# Editing a nanobody against a Dethiosulfovibrio eL8/eL30 family protein

A valine on one of the target's helices stands out at this site, with binder side chains from CDR1, CDR2, CDR3 and the framework gathered around it. The target is a ribosomal protein eL8/eL30/eS12/Gadd45 domain-containing protein from Dethiosulfovibrio, possibly just one domain of it. All structures and binding changes here come from a computer model's assessment of predicted interfaces, not from measurement.

Target: MNVAELTEGRRFVGFKQVRRELLRGNVRKVFIAADADVLMIQEITHICSERGVPVETVDSMASLGRACVIDRGAATAALQRDDRC

Starting nanobody: QVQLQESGGGLVQAGGSLRLSCAASGRTSSISIMGWFRQAPGKEREFVAAINLRLGTTNYADSVKGRFTISRDNAKNTVYLQMNSLKPEDTAVYYCAAFELERGSPPITYWGQGTQVTVSS

This is the structural model for those sequences.
């Protein structure tokens, strides 16, 4: 598990934000917690598959929240795609 | 690497009951969640019920709460869906699903071939 990437750039945290930015094409990688709601896991994984976005499982919402440096758990987080001209 | 086999579908009159079974085989030790989805003709596949195999917690779609119960047999890697008070709207192909959620890997979903449930009025 390599969540160090969450500390180095723009990121999105939480199901609504990650889903929105995935659909907008702004995401280059997704992390999802193994103890998240199965419907969230299924929906995020499906969108990632359709859009060719890699996804990685992390142990828990607590671990992912800590990696995002927030004071709560996170079901999912995403890395923003690089802006290239 | 994981195979799912559904059974128990069929034709039943409205108000009746059916029990679906799904047996998992292969490398099942990493399967974290098993559940059921259904798809009626011309509609998208929709969630029905799921059970977390470690915690035993269950989750249901609103449309089936109080009528359907998901359970498991720990000794056989088998999950069941007890469907009571069936309605014509429950008519669909029911698919078993298994979710592999390993740290550091992408989530993997395995699907069965489906079993037809038809509820006549």
């Amino acid at each position: 598990m390599n969540v160090a990437e969450l500390t180095e750039g723009r990121r999105f945290v939480g199901f609504k934000q990650v889903r929105r930015e995935l659909l907008r094409g702004n995401v280059r990688k997704v992390f999802i917690a193994a103890d998240a709601d199965v419907l969230m896991i299924q929906e995020i994984t499906h969108i990632c598959s359709e859009r060719g976005v890699p996804v990685e499982t992390v142990d828990s919402m607590a671990s992912l929240g800590r990696a995002c440096v927030i004071d709560r758990g996170a079901a999912t987080a995403a890395l923003q795609r690089d802006d290239r001209c | 690497q994981v195979q799912l086999q559904e059974s128990g579908g069929g034709l039943v009159q409205a108000g009746g009951s059916l029990r679906l079974s799904c047996a998992a085989s292969g490398r099942t030790s990493s399967i974290s969640i098993m559940g059921w989805f259904r798809q009626a003709p011309g509609k998208e596949r929709e969630f029905v019920a799921a059970i977390n195999l470690r915690l035993g917690t269950t989750n249901y779609a609103d449309s089936v709460k109080g009528r359907f119960t998901i359970s498991r047999d720990n000794a056989k890697n088998t999950v069941y869906l007890q469907m009571n008070s069936l309605k014509p709207e429950d008519t669909a192909v029911y698919y078993c699903a298994a979710f592999e959620l390993e740290r550091g890997s992408p989530p993997i979903t395995y699907w069965g071939q489906g079993t037809q449930v038809t509820v006549s009025s």

Numbering is sequential along each chain, not an antibody scheme. The valine is target Val38, which shares its helix with Leu39, Ile41, Gln42 and Thr45. Nearby lie a target loop spanning Ala34 to Asp37 and a strand carrying Val55 and Thr57, followed by Asp59.

Every edit is in the binder. Each mutant is built on and compared with the baseline, the best design so far.

## N52R

Problem: What happens when Asn52 in CDR2 becomes arginine?

Solution: The calculation favors N52R, and it becomes the baseline. Asn52 has no steady target contact, whereas Arg52 hydrogen-bonds to the backbone of target Ala34 and Ala36 and packs against Asp35. Arginine's length and hydrogen-bond donors probably let it reach this loop's carbonyls.

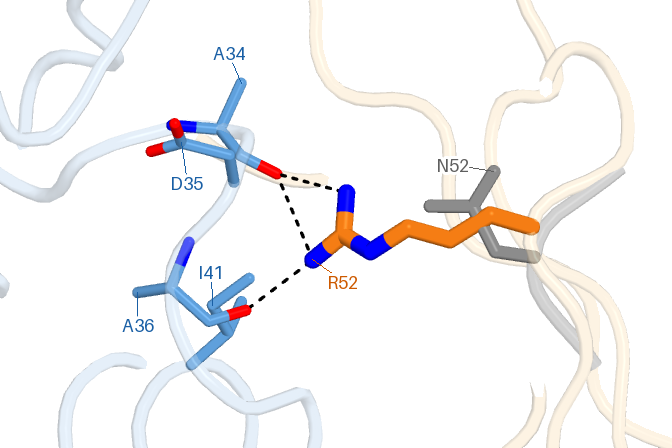
N52R near target Ala34, Asp35 and Ala36, with the old side chain gray, the new one orange and target residues blue. Only one of the repeated predictions is pictured each time, with dashes for its possible hydrogen bonds; the text goes by what most predictions agree on, which may be fewer bonds.

## R103P

Problem: How does proline fare in place of Arg103 in CDR3?

Solution: The calculation is indifferent, so the baseline stays. Pro103 still rests against target Asp59 but cannot form arginine's salt bridge, and binder Pro107 loses touch with target Ile41. The charge pair seems dispensable, perhaps because water competes for it.

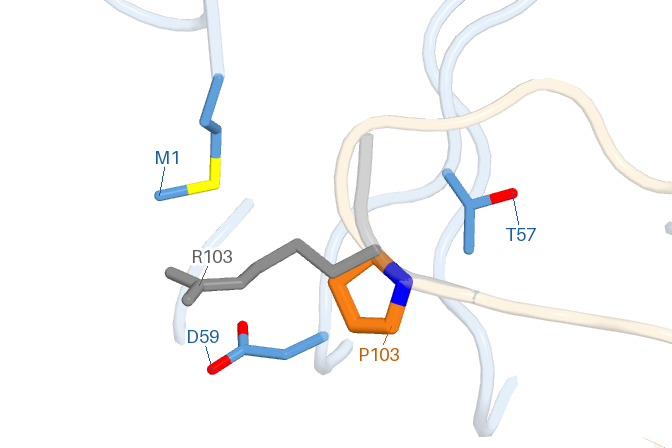
R103P with target Met1, Thr57 and Asp59.

## L101P

Problem: What does proline do at Leu101 in CDR3?

Solution: This mutant is strongly disfavored and is dropped. Leu101 packs against target Ala34 and Ile41; with proline, the model cannot place the binder reliably. Proline may both remove that hydrophobic reach and distort the loop.

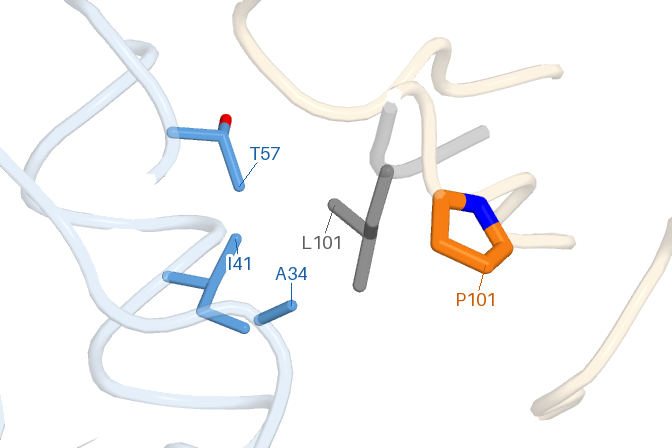
L101P with target Ala34, Ile41 and Thr57.

## L101V + E102Y + T109S

Problem: How do valine, tyrosine and serine fare together at these CDR3 positions?

Solution: The calculation disfavors them, leaving the baseline intact. Val101 keeps leucine's partners, target Ala34 and Ile41. Position 102 still only grazes target Thr57, and 109 remains unengaged. Binder Trp111 gains target Gln42, while binder Phe47 loses Val38. Shorter valine may fit less snugly, but no edit is isolated.

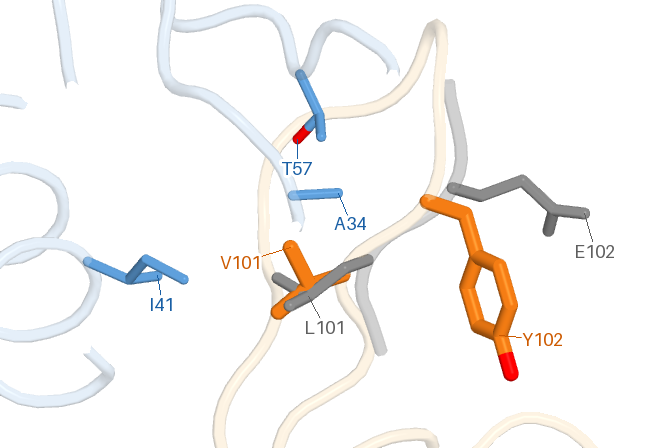
L101V and E102Y with target Ala34, Ile41 and Thr57.

## F99V + G104I + P106I

Problem: What follows from placing three β-branched residues in CDR3?

Solution: The mutant is heavily disfavored and set aside. No dependable binding pose emerges. In the baseline, Phe99 covers target Val38 and Gln42, Gly104 bonds backbone to backbone with target Thr57, and Pro106 touches target Val55. Lost aromatic bulk or an altered loop shape could each be responsible.

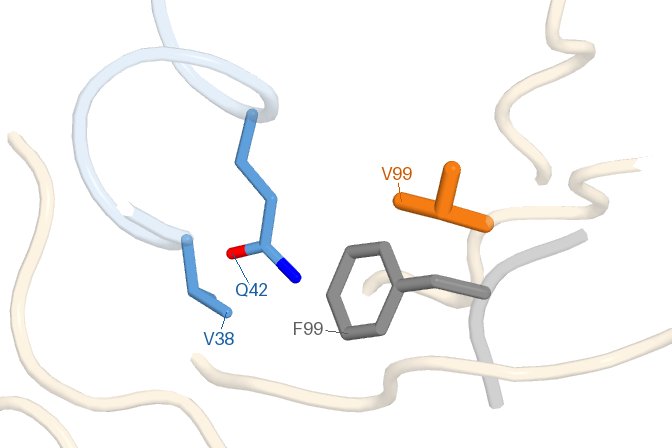
F99V with target Val38 and Gln42.

## E102V + R103P + S105R

Problem: How does the calculation treat these edits clustered in CDR3?

Solution: It favors them, and all three join Arg52 in the baseline. Val102 brushes target Thr57 as glutamate did, and Arg105 preserves serine's backbone hydrogen bonds to Thr57. Pro103 keeps target Asp59 without the salt bridge, and binder Pro107 again loses target Ile41.

These contacts do not explain the gain. R103P was neutral alone, which suggests that the other edits, or the combination, matter.

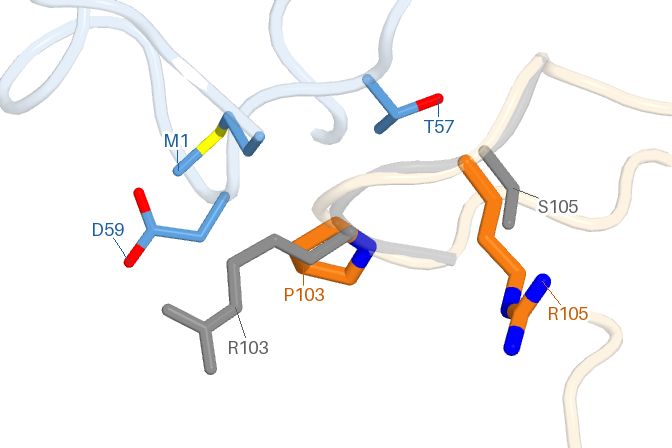
S105R and R103P with target Met1, Thr57 and Asp59.

## F99R

Problem: What if arginine replaces the ring of Phe99 in CDR3?

Solution: F99R is disfavored and is not kept. Arg99 lies against target Ile41 instead of Val38 and Gln42. Binder Phe47 also loses target Val38, and binder Leu101 loses Ile41. A flexible, charged chain appears to cover this largely hydrophobic helix face less well than a ring.

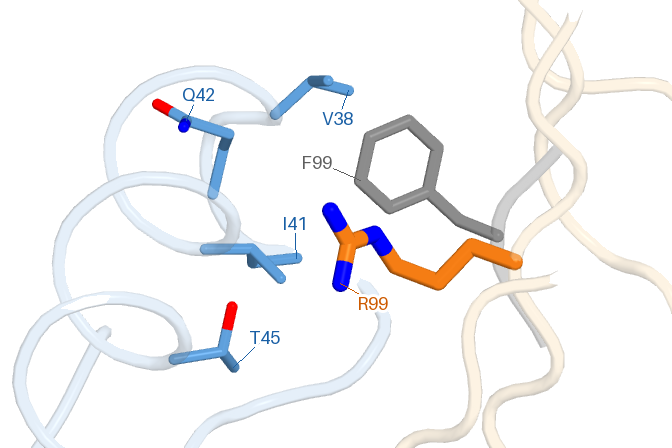
F99R with target Val38, Ile41, Gln42 and Thr45.

## R52N + L53F + L55R

Problem: What happens when CDR2 regains Asn52 and takes phenylalanine at 53 and arginine at 55?

Solution: The calculation disfavors this set, so the baseline holds. Asn52 only skims target Ala34, forfeiting arginine's backbone bonds. Phe53, like leucine, finds no steady partner, while binder Arg55, unlike leucine, forms a salt bridge with target Asp35. Given the N52R result, the new bridge probably fails to compensate for losing Arg52.

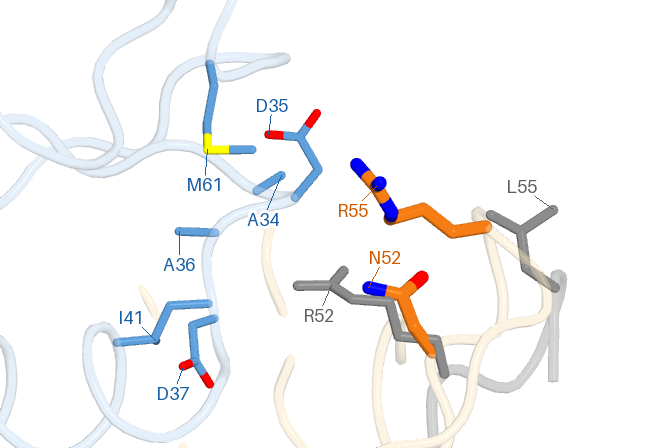
R52N and L55R with target Ala34, Asp35, Ala36 and Asp37.

## I33W

Problem: How does tryptophan compare with Ile33 in CDR1?

Solution: Tryptophan is disfavored, and isoleucine stays. Both pack against target Val38, so the contacts alone offer no explanation. The larger ring may crowd the space around that valine while gaining no new partner.

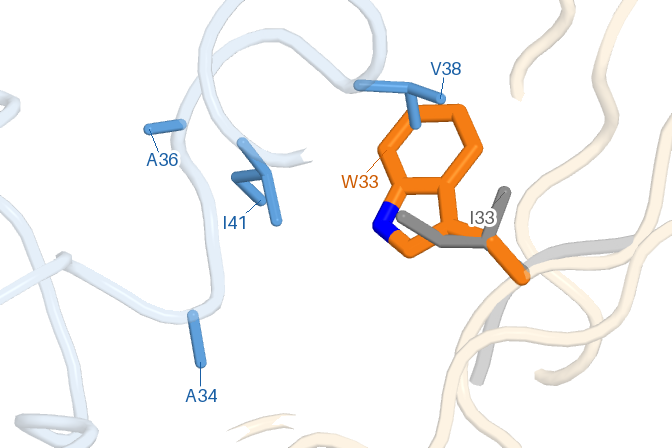
I33W with target Ala34, Ala36, Val38 and Ile41.

## A50I + R52K + P103K

Problem: What comes of isoleucine and lysine in CDR2, plus lysine in CDR3?

Solution: The calculation disfavors the trio, and none is retained. Ile50 keeps alanine's contact with target Val38, and Lys103 keeps proline's with target Asp59. Lys52, however, has no steady hold on the loop that arginine bound.

Elsewhere, binder Phe37 and Pro107 gain target Leu39 and Ile41, respectively, while binder Phe47 and Phe99 lose target Val38 and Gln42. Positive charge alone seems insufficient at 52, though bulk at 50 could also contribute.

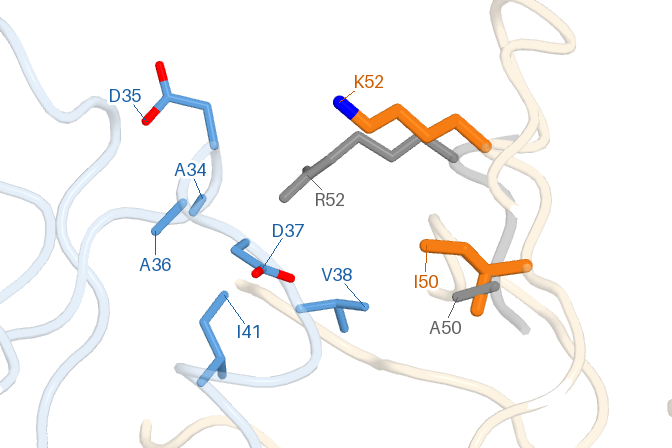
R52K and A50I with target Ala34, Asp35, Ala36 and Val38.

## S29F

Problem: What does phenylalanine do at Ser29 in CDR1?

Solution: It makes no appreciable difference to the calculation, and the baseline stands. Neither side chain steadily touches the target, so the ring presumably has nothing to bury itself against.

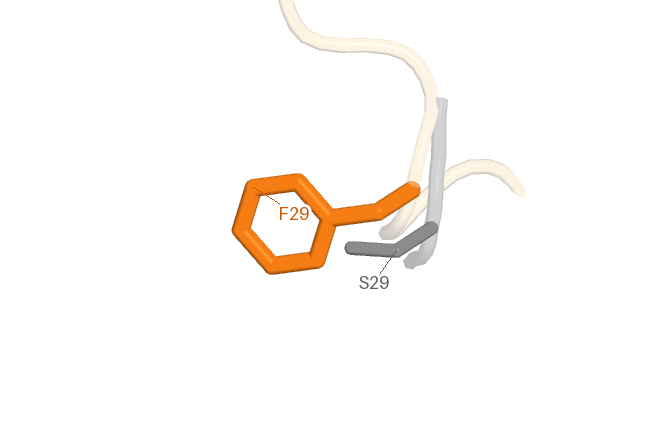
S29F, with no target residue near enough to draw.

## R52T

Problem: How does threonine fare at Arg52 in CDR2?

Solution: The calculation strongly disfavors it, so arginine remains. Thr52 loses the hydrogen bonds to target Ala34 and Ala36 and the packing against Asp35. It is probably too short to reach them, and here no accompanying edit clouds the result.

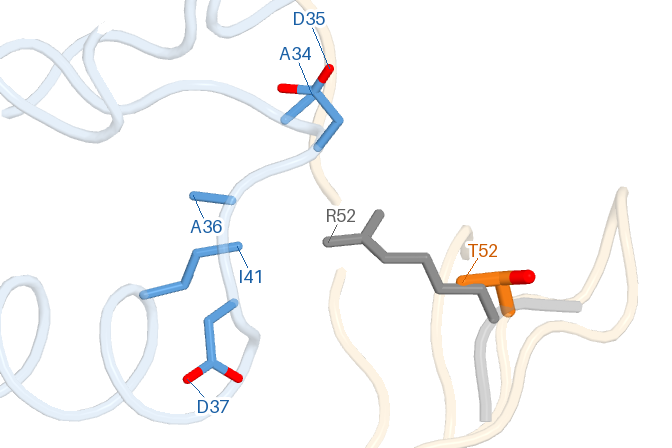
R52T with target Ala34, Asp35 and Ala36.

## G56D + P103R + T109K

Problem: What results from adding a negative charge to CDR2 and two positive charges to CDR3?

Solution: The mutant is neither favored nor disfavored, and the baseline is unchanged. Binder Asp56, like glycine, has no steady partner. Arg103 touches target Asp59 as proline did, without restoring the salt bridge. Lys109, at a previously unengaged position, hydrogen-bonds to target Gln42 and Thr45. Binder Phe99 and Pro107 also pick up target Ile41 and Thr45, respectively. Extra contacts need not improve predicted binding.

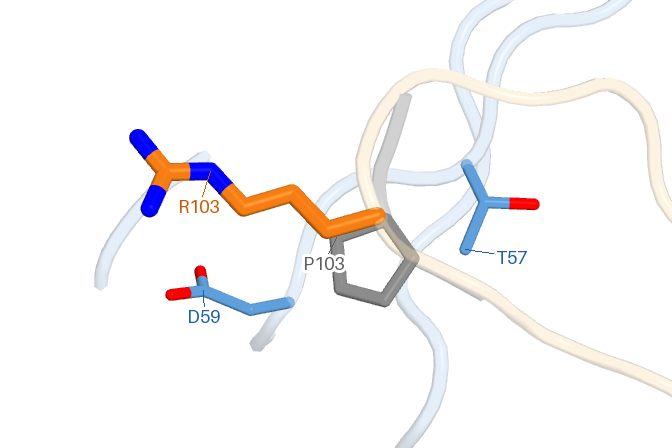
P103R with target Thr57 and Asp59.

## I33R + A50L + L101P

Problem: What happens with one edit in each CDR?

Solution: This combination is sharply disfavored and is discarded. The model finds no trustworthy arrangement for the complex. In the baseline, binder Ile33 and Ala50 flank target Val38, and Leu101 meets target Ala34 and Ile41. L101P already had this effect alone, so little can be inferred about the other edits.

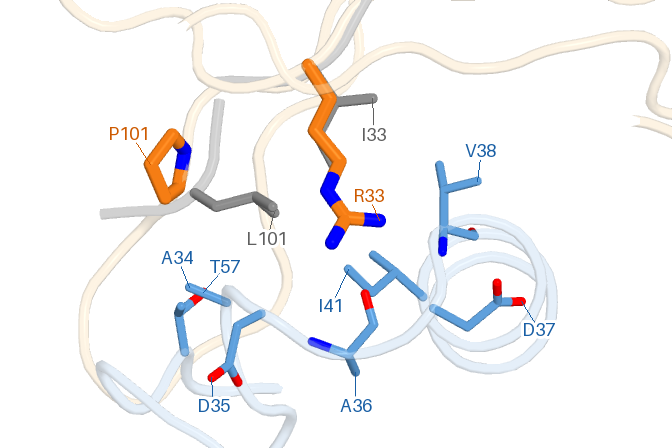
I33R and L101P, laid onto the earlier design's pose, with target Ala34, Val38 and Ile41.

## G56D

Problem: What does aspartate do by itself at Gly56 in CDR2?

Solution: The calculation sees essentially no change, and glycine stays. Neither residue engages the target steadily, so the added charge probably sits in solvent.

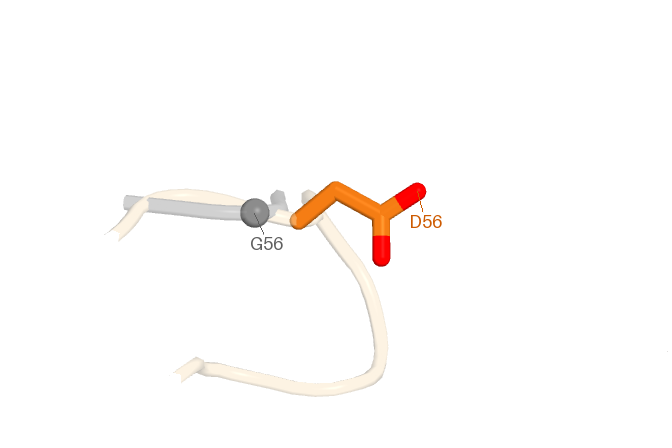
G56D, with no target residue close enough to show.

## F99W

Problem: How does a larger aromatic ring fare at Phe99 in CDR3?

Solution: Tryptophan comes out about level, so phenylalanine is kept. Trp99 still packs against target Val38 and hydrogen-bonds to target Gln42, which phenylalanine simply packed against. Set beside F99R, this suggests that aromatic coverage of Val38 is what counts.

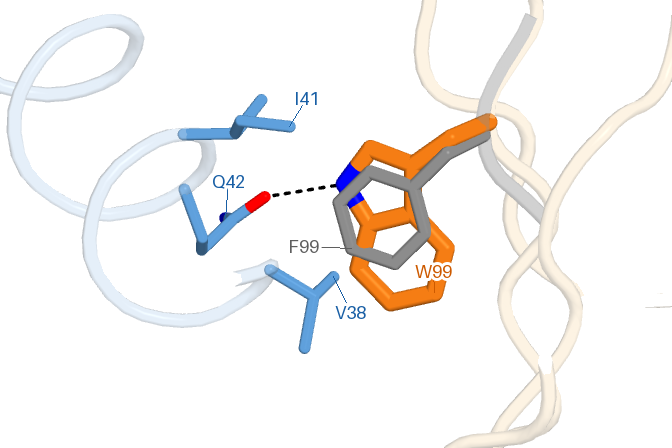
F99W with target Val38, Ile41 and Gln42.

## L101Q

Problem: What if polar glutamine replaces Leu101 in CDR3?

Solution: Glutamine is disfavored by the calculation, and leucine stays. Gln101 touches target Ala34 and hydrogen-bonds to its backbone, but gives up target Ile41. Binder Pro106 gains target Val55, while binder Phe47 loses Val38. The hydrogen bond apparently does not repay the lost hydrophobic packing.

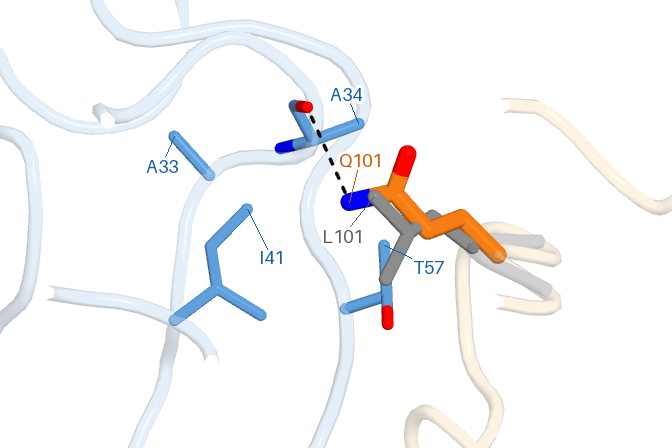
L101Q with target Ala33, Ala34, Ile41 and Thr57.

## The resulting design

The best design carries N52R + E102V + R103P + S105R. The calculation strongly favors it over the start and predicts its interface with confidence.

Final nanobody: QVQLQESGGGLVQAGGSLRLSCAASGRTSSISIMGWFRQAPGKEREFVAAIRLRLGTTNYADSVKGRFTISRDNAKNTVYLQMNSLKPEDTAVYYCAAFELVPGRPPITYWGQGTQVTVSS

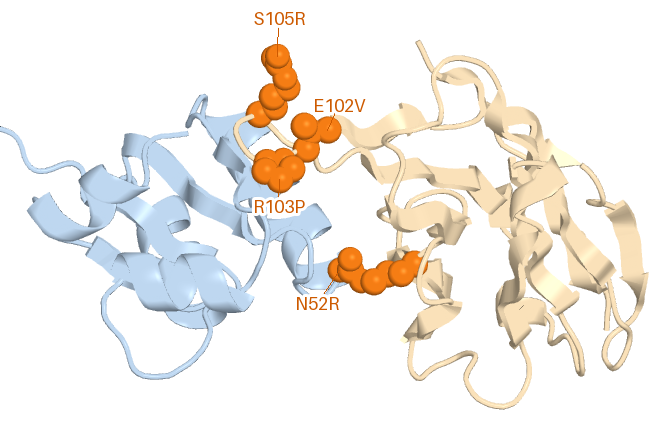
The final complex, with the target pale blue, the binder pale orange and side chains differing from the start as orange spheres.

## What this target wants

The predictions favor close hydrophobic packing on the target helix. Binder Ile33, Phe47, Ala50 and Phe99 surround target Val38, while framework Phe47 and Phe37 meet target Leu39 and Gln42, respectively. Position 99 suits an aromatic ring, either phenylalanine or tryptophan. At 101, leucine is preferred for spanning target Ala34 and Ile41.

At binder position 52, the predictions favor arginine, which reaches the backbone of target Ala34 and Ala36. Binder Gly104 and Arg105 pair with target Thr57 through their backbones, and Pro107 rests on target Val55. Val102, Pro103 and Arg105 are favored as a group, with no salt bridge to target Asp59 required.

The calculations argue against shortening binder Arg52, putting proline or glutamine at 101, placing arginine at 99, or enlarging 33 to tryptophan. The edits tried at 29 and 56, away from the target, offer no predicted gain.